Student: What is the target, and where does the binder sit?

Tutor: It is a PRD domain-containing protein from Lactobacillaceae. The site is a mostly helical surface with hydrophobic patches, charged side chains and loops. All structures and binding outcomes here are computed, and none is measured.

Student: The target sequence is MRAVKKINNNVAVCLDANGNELVAFGKGVGFPKMPYEITDLSKIAMTFYRVDAQTYQMLSEIPEEVLEVSAQAVLEAQRRLQGNLSPNIVFSLADHINFALERQKHYKDMKLPLDYDVK

The starting design, a 63-residue minibinder, is MSEAERDRMLKRRAKRAVRRFLRGEIDEDEFTRRMKRPFHRASPGTQLTLALDFILARMEANQ

Predicted complex (target, then binder):
Amino acid sequence: MRAVKKINNNVAVCLDANGNELVAFGKGVGFPKMPYEITDLSKIAMTFYRVDAQTYQMLSEIPEEVLEVSAQAVLEAQRRLQGNLSPNIVFSLADHINFALERQKHYKDMKLPLDYDVK
Amino acid sequence: MSEAERDRMLKRRAKRAVRRFLRGEIDEDEFTRRMKRPFHRASPGTQLTLALDFILARMEANQ
């Protein structure tokens, strides 16, 4: 797996062995200078194929912390439900959290999504 | 029964499980068990809705 474009420190555009483009989530996967070979695949938490241009733009605009929290929540849900979730769930969850944060900016000091008390 | 009707039924079943879980009537393991079947039987679009409901309910209960 070869990382070819940085989205943020933990998200990179990669090419698999067949030359197929994918987005990889993993701590520090976007940190090294691009391009580089990812030799330790255990660092890769998630991979997403067939990501369209609108989704790439959204990924660049969502705060890194929101995207990381969303990816971790989806990984836990996959384990619990014993199923594969499409990339759209990560993006939908991140969008939901980001929208909730926008509401909190107007009403100040509401809890963050993982510590969030939704009434 | 159509796919849309089945998905609507599965969504209602999942919402009941969410409600019971948030009320403390069932624990996390039972909640997971009740969410598995609707999730696996649903169409792809409904799977996203059910997975989101599952994640958000667990985040709320973890407060």

What happens with binder mutations F54Y, R58A, M59F and E60M?

Tutor: Predicted affinity is far lower. In the starting design, F54 lies against the target's A77, R80 and L81, and R58 forms a salt bridge with target E76. Alanine cannot make that bridge, but with four changes and no reliable pose, the cause is uncertain.

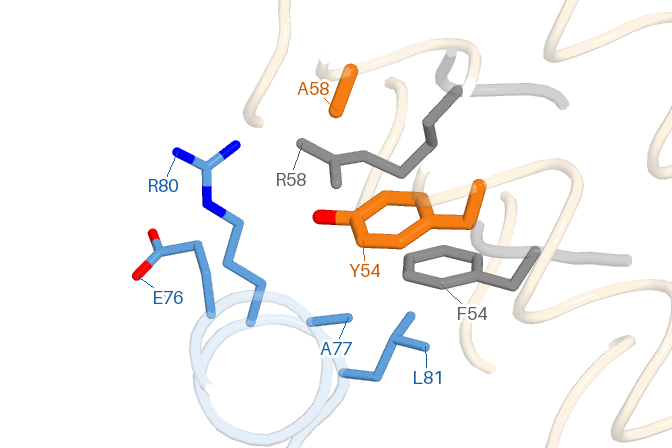
F54Y and R58A near target E76, A77, R80 and L81, with old side chains gray, new ones orange and target residues blue. Throughout, dashed lines are the polar contacts of just the one model drawn; the text goes by what most predictions agree on, which may be fewer bonds.

Student: What about L56K?

Tutor: It is predicted to be very harmful. L56, in the binder's third helix, rests against target H96. The variant cannot be placed confidently; a charge probably suits this spot poorly.

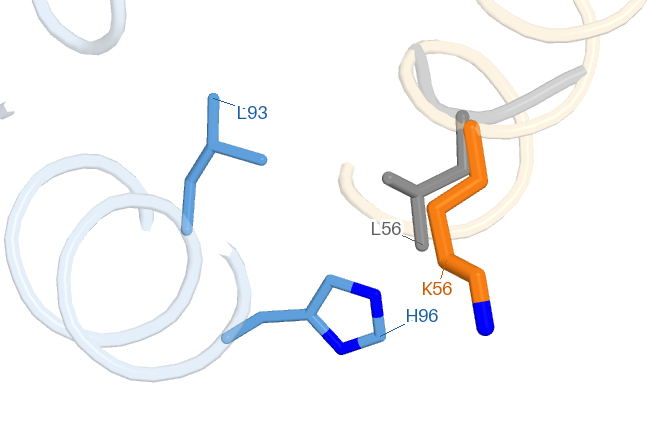
L56K, overlaid on the earlier pose, near target L93 and H96.

Student: And K36I, A51L, R58L and M59F?

Tutor: The binder is predicted to bind much more weakly. K36, in its second helix, hydrogen-bonds to target Q82, which isoleucine's side chain cannot do. Leucine also adds bulk where A51 meets target L85. No dependable pose emerges to separate these effects.

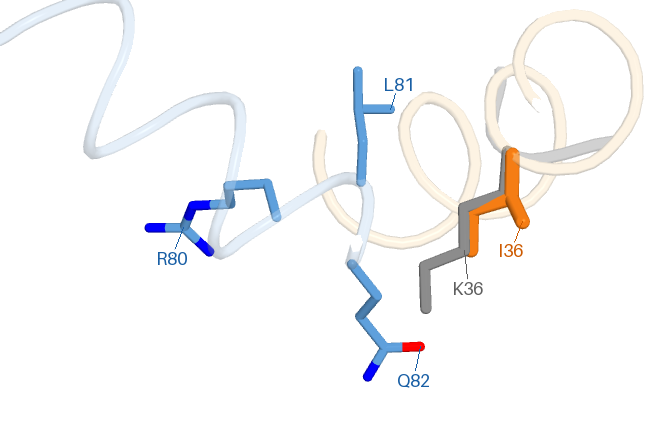
K36I, overlaid on the earlier pose, near target R80, L81 and Q82.

Student: What does F54W do?

Tutor: Predicted affinity is higher, making this the current lead. Tryptophan keeps phenylalanine's contacts with target A77, R80 and L81 and also reaches E76, so the larger ring probably covers this helix face better. Binder D29 also gains a salt bridge with R80.

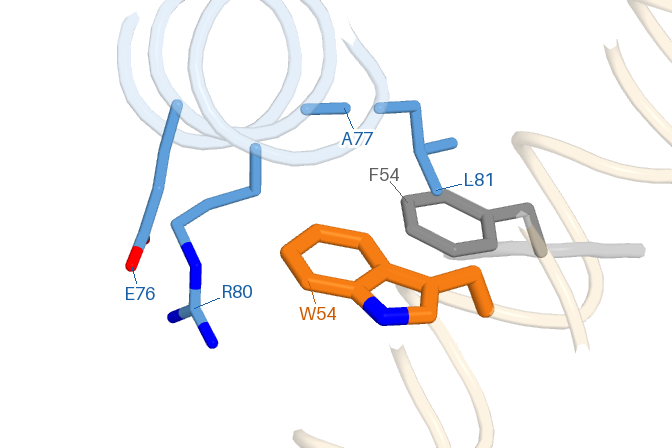
F54W beside target E76, A77, R80 and L81.

Student: How about adding L22F, E28R, K36Q and A51S?

Tutor: Predicted affinity falls sharply. E28R turns a salt bridge with target R80 into a possible repulsion, and A51S puts a polar group by target L85. Either might matter, but the pose is too uncertain to tell.

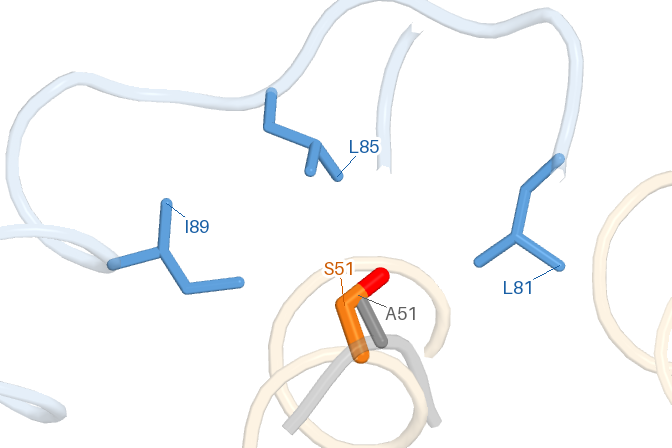
A51S, overlaid on the earlier pose, near target L81, L85 and I89.

Student: And I55P?

Tutor: That is predicted to be severely harmful, leaving no trustworthy pose. I55 nestles among target A73, V74, A77 and L93. Proline likely both disrupts the binder's helix and leaves that hydrophobic patch unfilled.

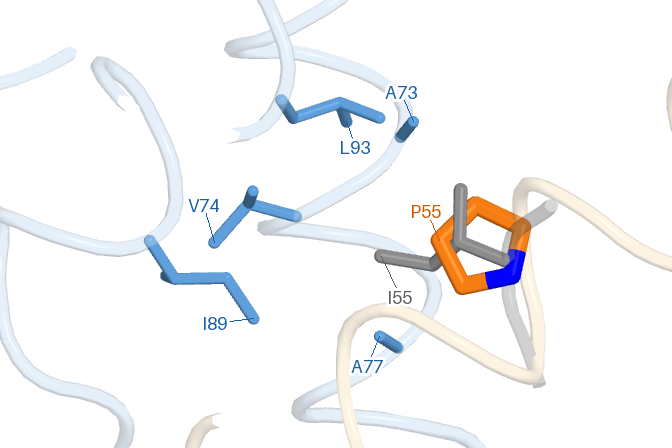
I55P, overlaid on the earlier pose, near target A73, V74, A77, I89 and L93.

Student: What comes of T49K, L52N and R58Q?

Tutor: This variant is predicted to bind more weakly. L52 sits against target L93, whereas asparagine only grazes I89 and L93. Q58 loses the bridge to target E76, and position 49 makes no lasting contact either way. Both losses could contribute.

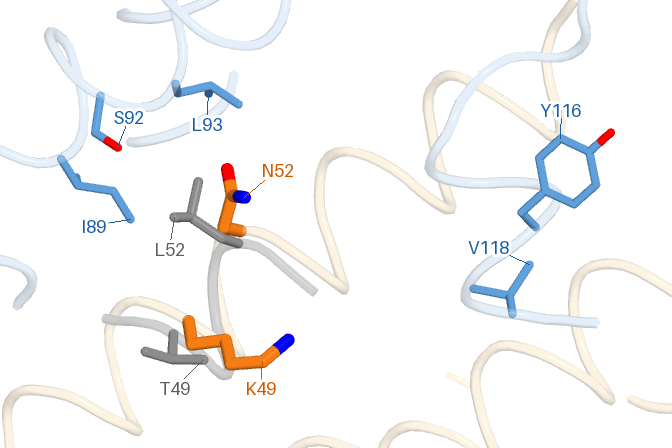
L52N and T49K near target I89, S92, L93, Y116 and V118.

Student: What about L48N?

Tutor: It is predicted to be helpful and joins F54W in the current lead. Leucine lies against target L85 and S86, while asparagine just brushes these and I89. Binder K36 recovers its hydrogen bond to target Q82. A polar residue may suit this loop edge, though the contacts don't clearly explain the gain.

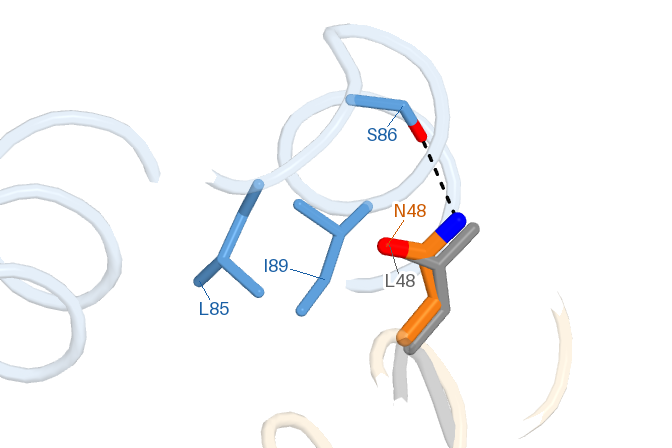
L48N beside target L85, S86 and I89.

Student: The next step is K36L, F39L, A51G and M59K. How does it fare?

Tutor: Predicted affinity is much lower, with no credible pose. In the current lead, these positions touch target residues including Q82, L81, L85 and I97. The mutations remove a hydrogen-bond donor, shrink two hydrophobic side chains and add a charge, so none can be singled out.

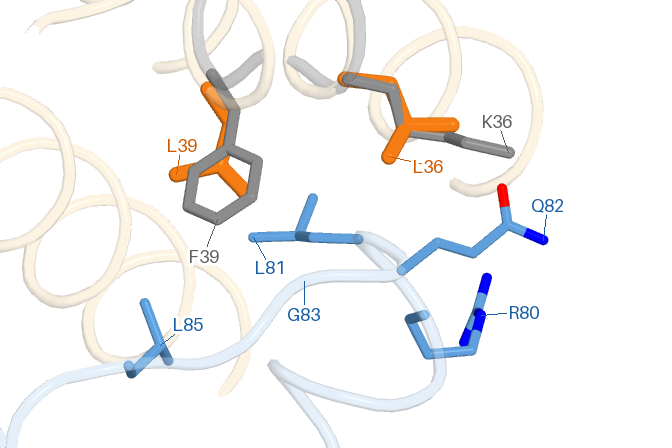
K36L and F39L, overlaid on the earlier pose, near target R80, L81, Q82, G83 and L85.

Student: And L52F?

Tutor: Predicted affinity is about the same, so the current lead keeps leucine. Phenylalanine retains target I89 and L93 and adds S92 and H96. There seems to be room for a ring, but no reward for it.

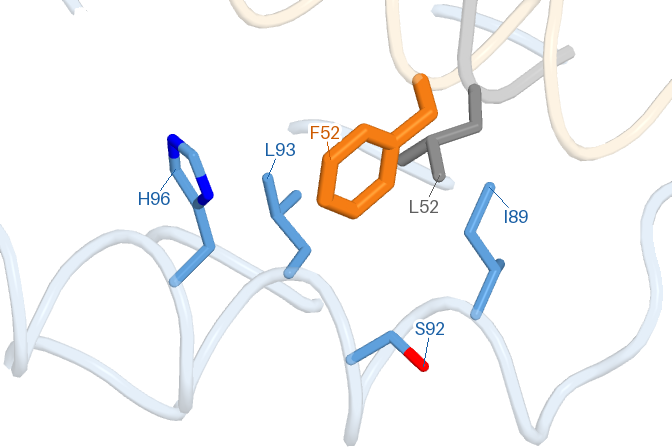
L52F beside target I89, S92, L93 and H96.

Student: What happens with E28D, K36Y and W54L?

Tutor: The design is predicted to bind far more weakly. D28 still pairs with target R80, but Y36 loses the hydrogen bond to Q82. Of tryptophan's partners, L54 keeps only target L81. That lost coverage is a plausible cause, though this step doesn't isolate it.

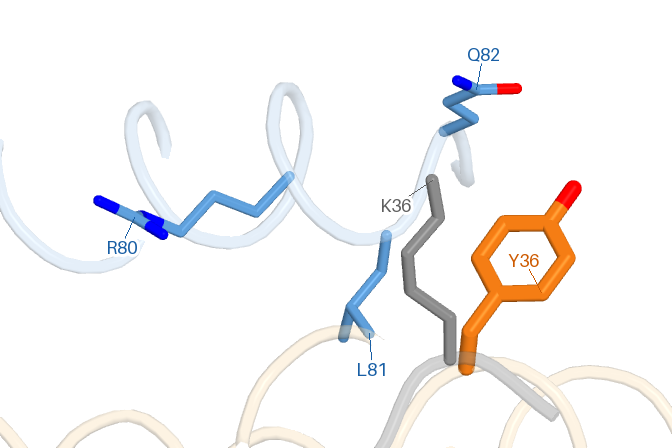
K36Y beside target R80, L81 and Q82.

Student: What about K36H?

Tutor: It is predicted to be harmless but no better, and is not kept. Like lysine, histidine touches target L81 and hydrogen-bonds to Q82, suggesting that lysine itself is not essential. Binder H40 also gains a bond to Q82's backbone.

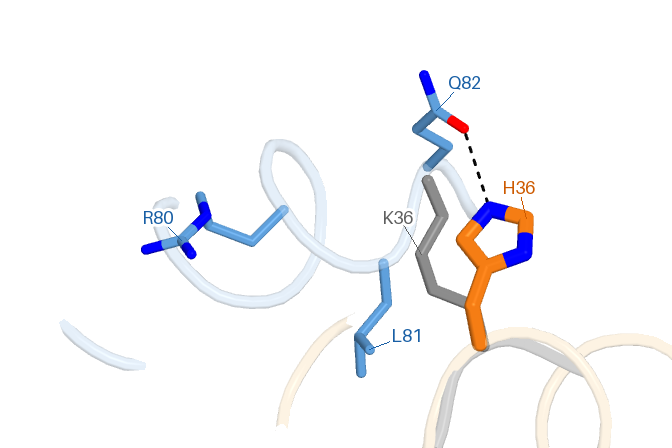
K36H beside target R80, L81 and Q82.

Student: And P38A, F39R and E60I?

Tutor: Together they are predicted to bind more tightly, and the current lead takes all three. R39 gives up phenylalanine's contacts with target G83 and L85, but hydrogen-bonds to the backbone of Q82 and N84. I60 reaches target L112, which glutamate does not. A38 stays off the target, though replacing proline may steady the second helix. These gains apparently outweigh lost contacts with target R80.

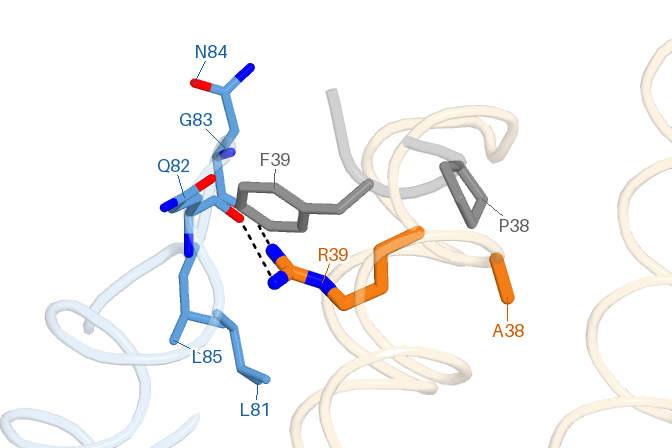
F39R and P38A near target L81, Q82, G83, N84 and L85.

Student: What does H40N do?

Tutor: Predicted affinity drops steeply. Neither side chain holds a consistent target contact here, yet binder R39 and Q47 lose their hydrogen bonds to the target's Q82–N84 backbone. The effect may be indirect, through the shape of the binder's second helix.

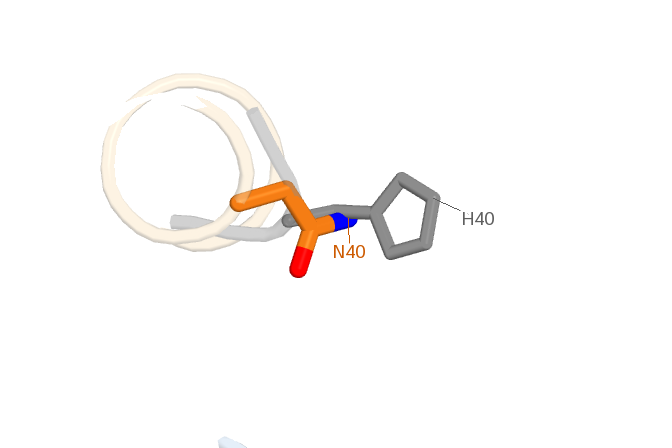
H40N, with no target residue close enough to be drawn.

Student: How about R58Y?

Tutor: The prediction is for much weaker binding. Arginine pairs with target E76 despite the like charge of nearby R80; tyrosine loses that bridge and only skims R80. Hydrogen bonds to target N84 disappear too. The salt bridge probably helps anchor the third helix.

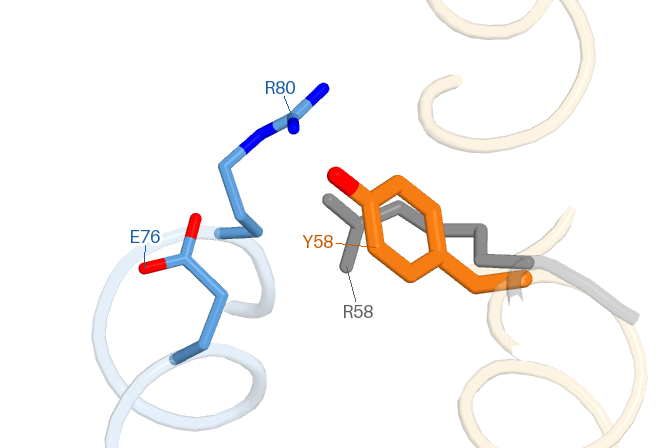
R58Y beside target E76 and R80.

Student: And R37A, R39V, T49I and L50F?

Tutor: Predicted affinity rises, and this becomes the current lead. Positions 49 and 50, previously disengaged, now meet the target: I49 at P113 and L114, F50 at L114. A37 stays clear. V39 loses arginine's backbone bonds, while binder K36 and H40 gain bonds to Q82 and L81's backbone. The new hydrophobic contacts may drive the gain, but the mutations come together.

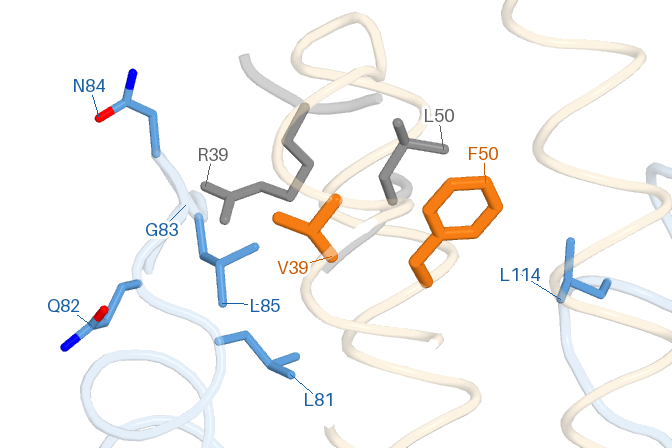
R39V and L50F near target L81, Q82, G83, N84, L85 and L114.

Student: Which design is best overall?

Tutor: That last one, with predicted affinity far above the start and a confidently modelled interface. It carries R37A, P38A, F39V, L48N, T49I, L50F, F54W and E60I, and reads MSEAERDRMLKRRAKRAVRRFLRGEIDEDEFTRRMKAAVHRASPGTQNIFALDWILARMIANQ

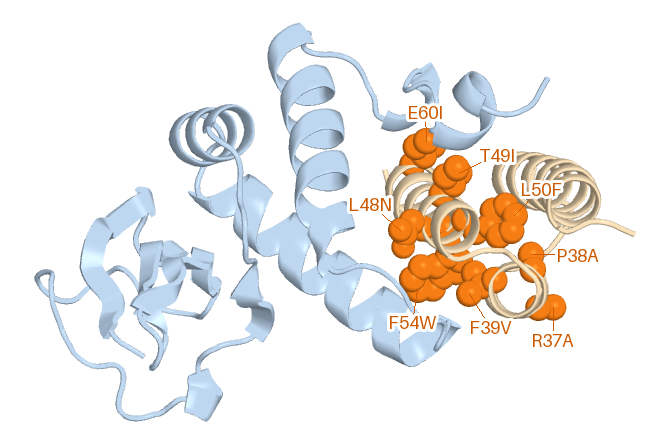
The final complex, with the target pale blue, the binder pale orange and side chains that differ from the start as orange spheres.

Student: So what does this target want from a binder?

Tutor: The predictions favor a hydrophobic face on the third helix: tryptophan at 54 across target E76, A77, R80 and L81, isoleucine at 55, leucine or phenylalanine at 52, and leucine at 56. Hydrophobic residues at 49, 50 and 60 extend that face toward target Y107, P113 and L114, though their evidence comes from combined mutations.

Around it, the predictions favor arginine at binder position 58 for target E76, lysine or histidine at 36 for Q82, histidine at 40, and asparagine at 48, which in the final design bonds to target S86's backbone. Position 39 appears flexible. Avoid proline at 55, lysine at 56, asparagine at 40 and losing the salt bridge at 58; shrinking 54 or making 52 polar also looks risky.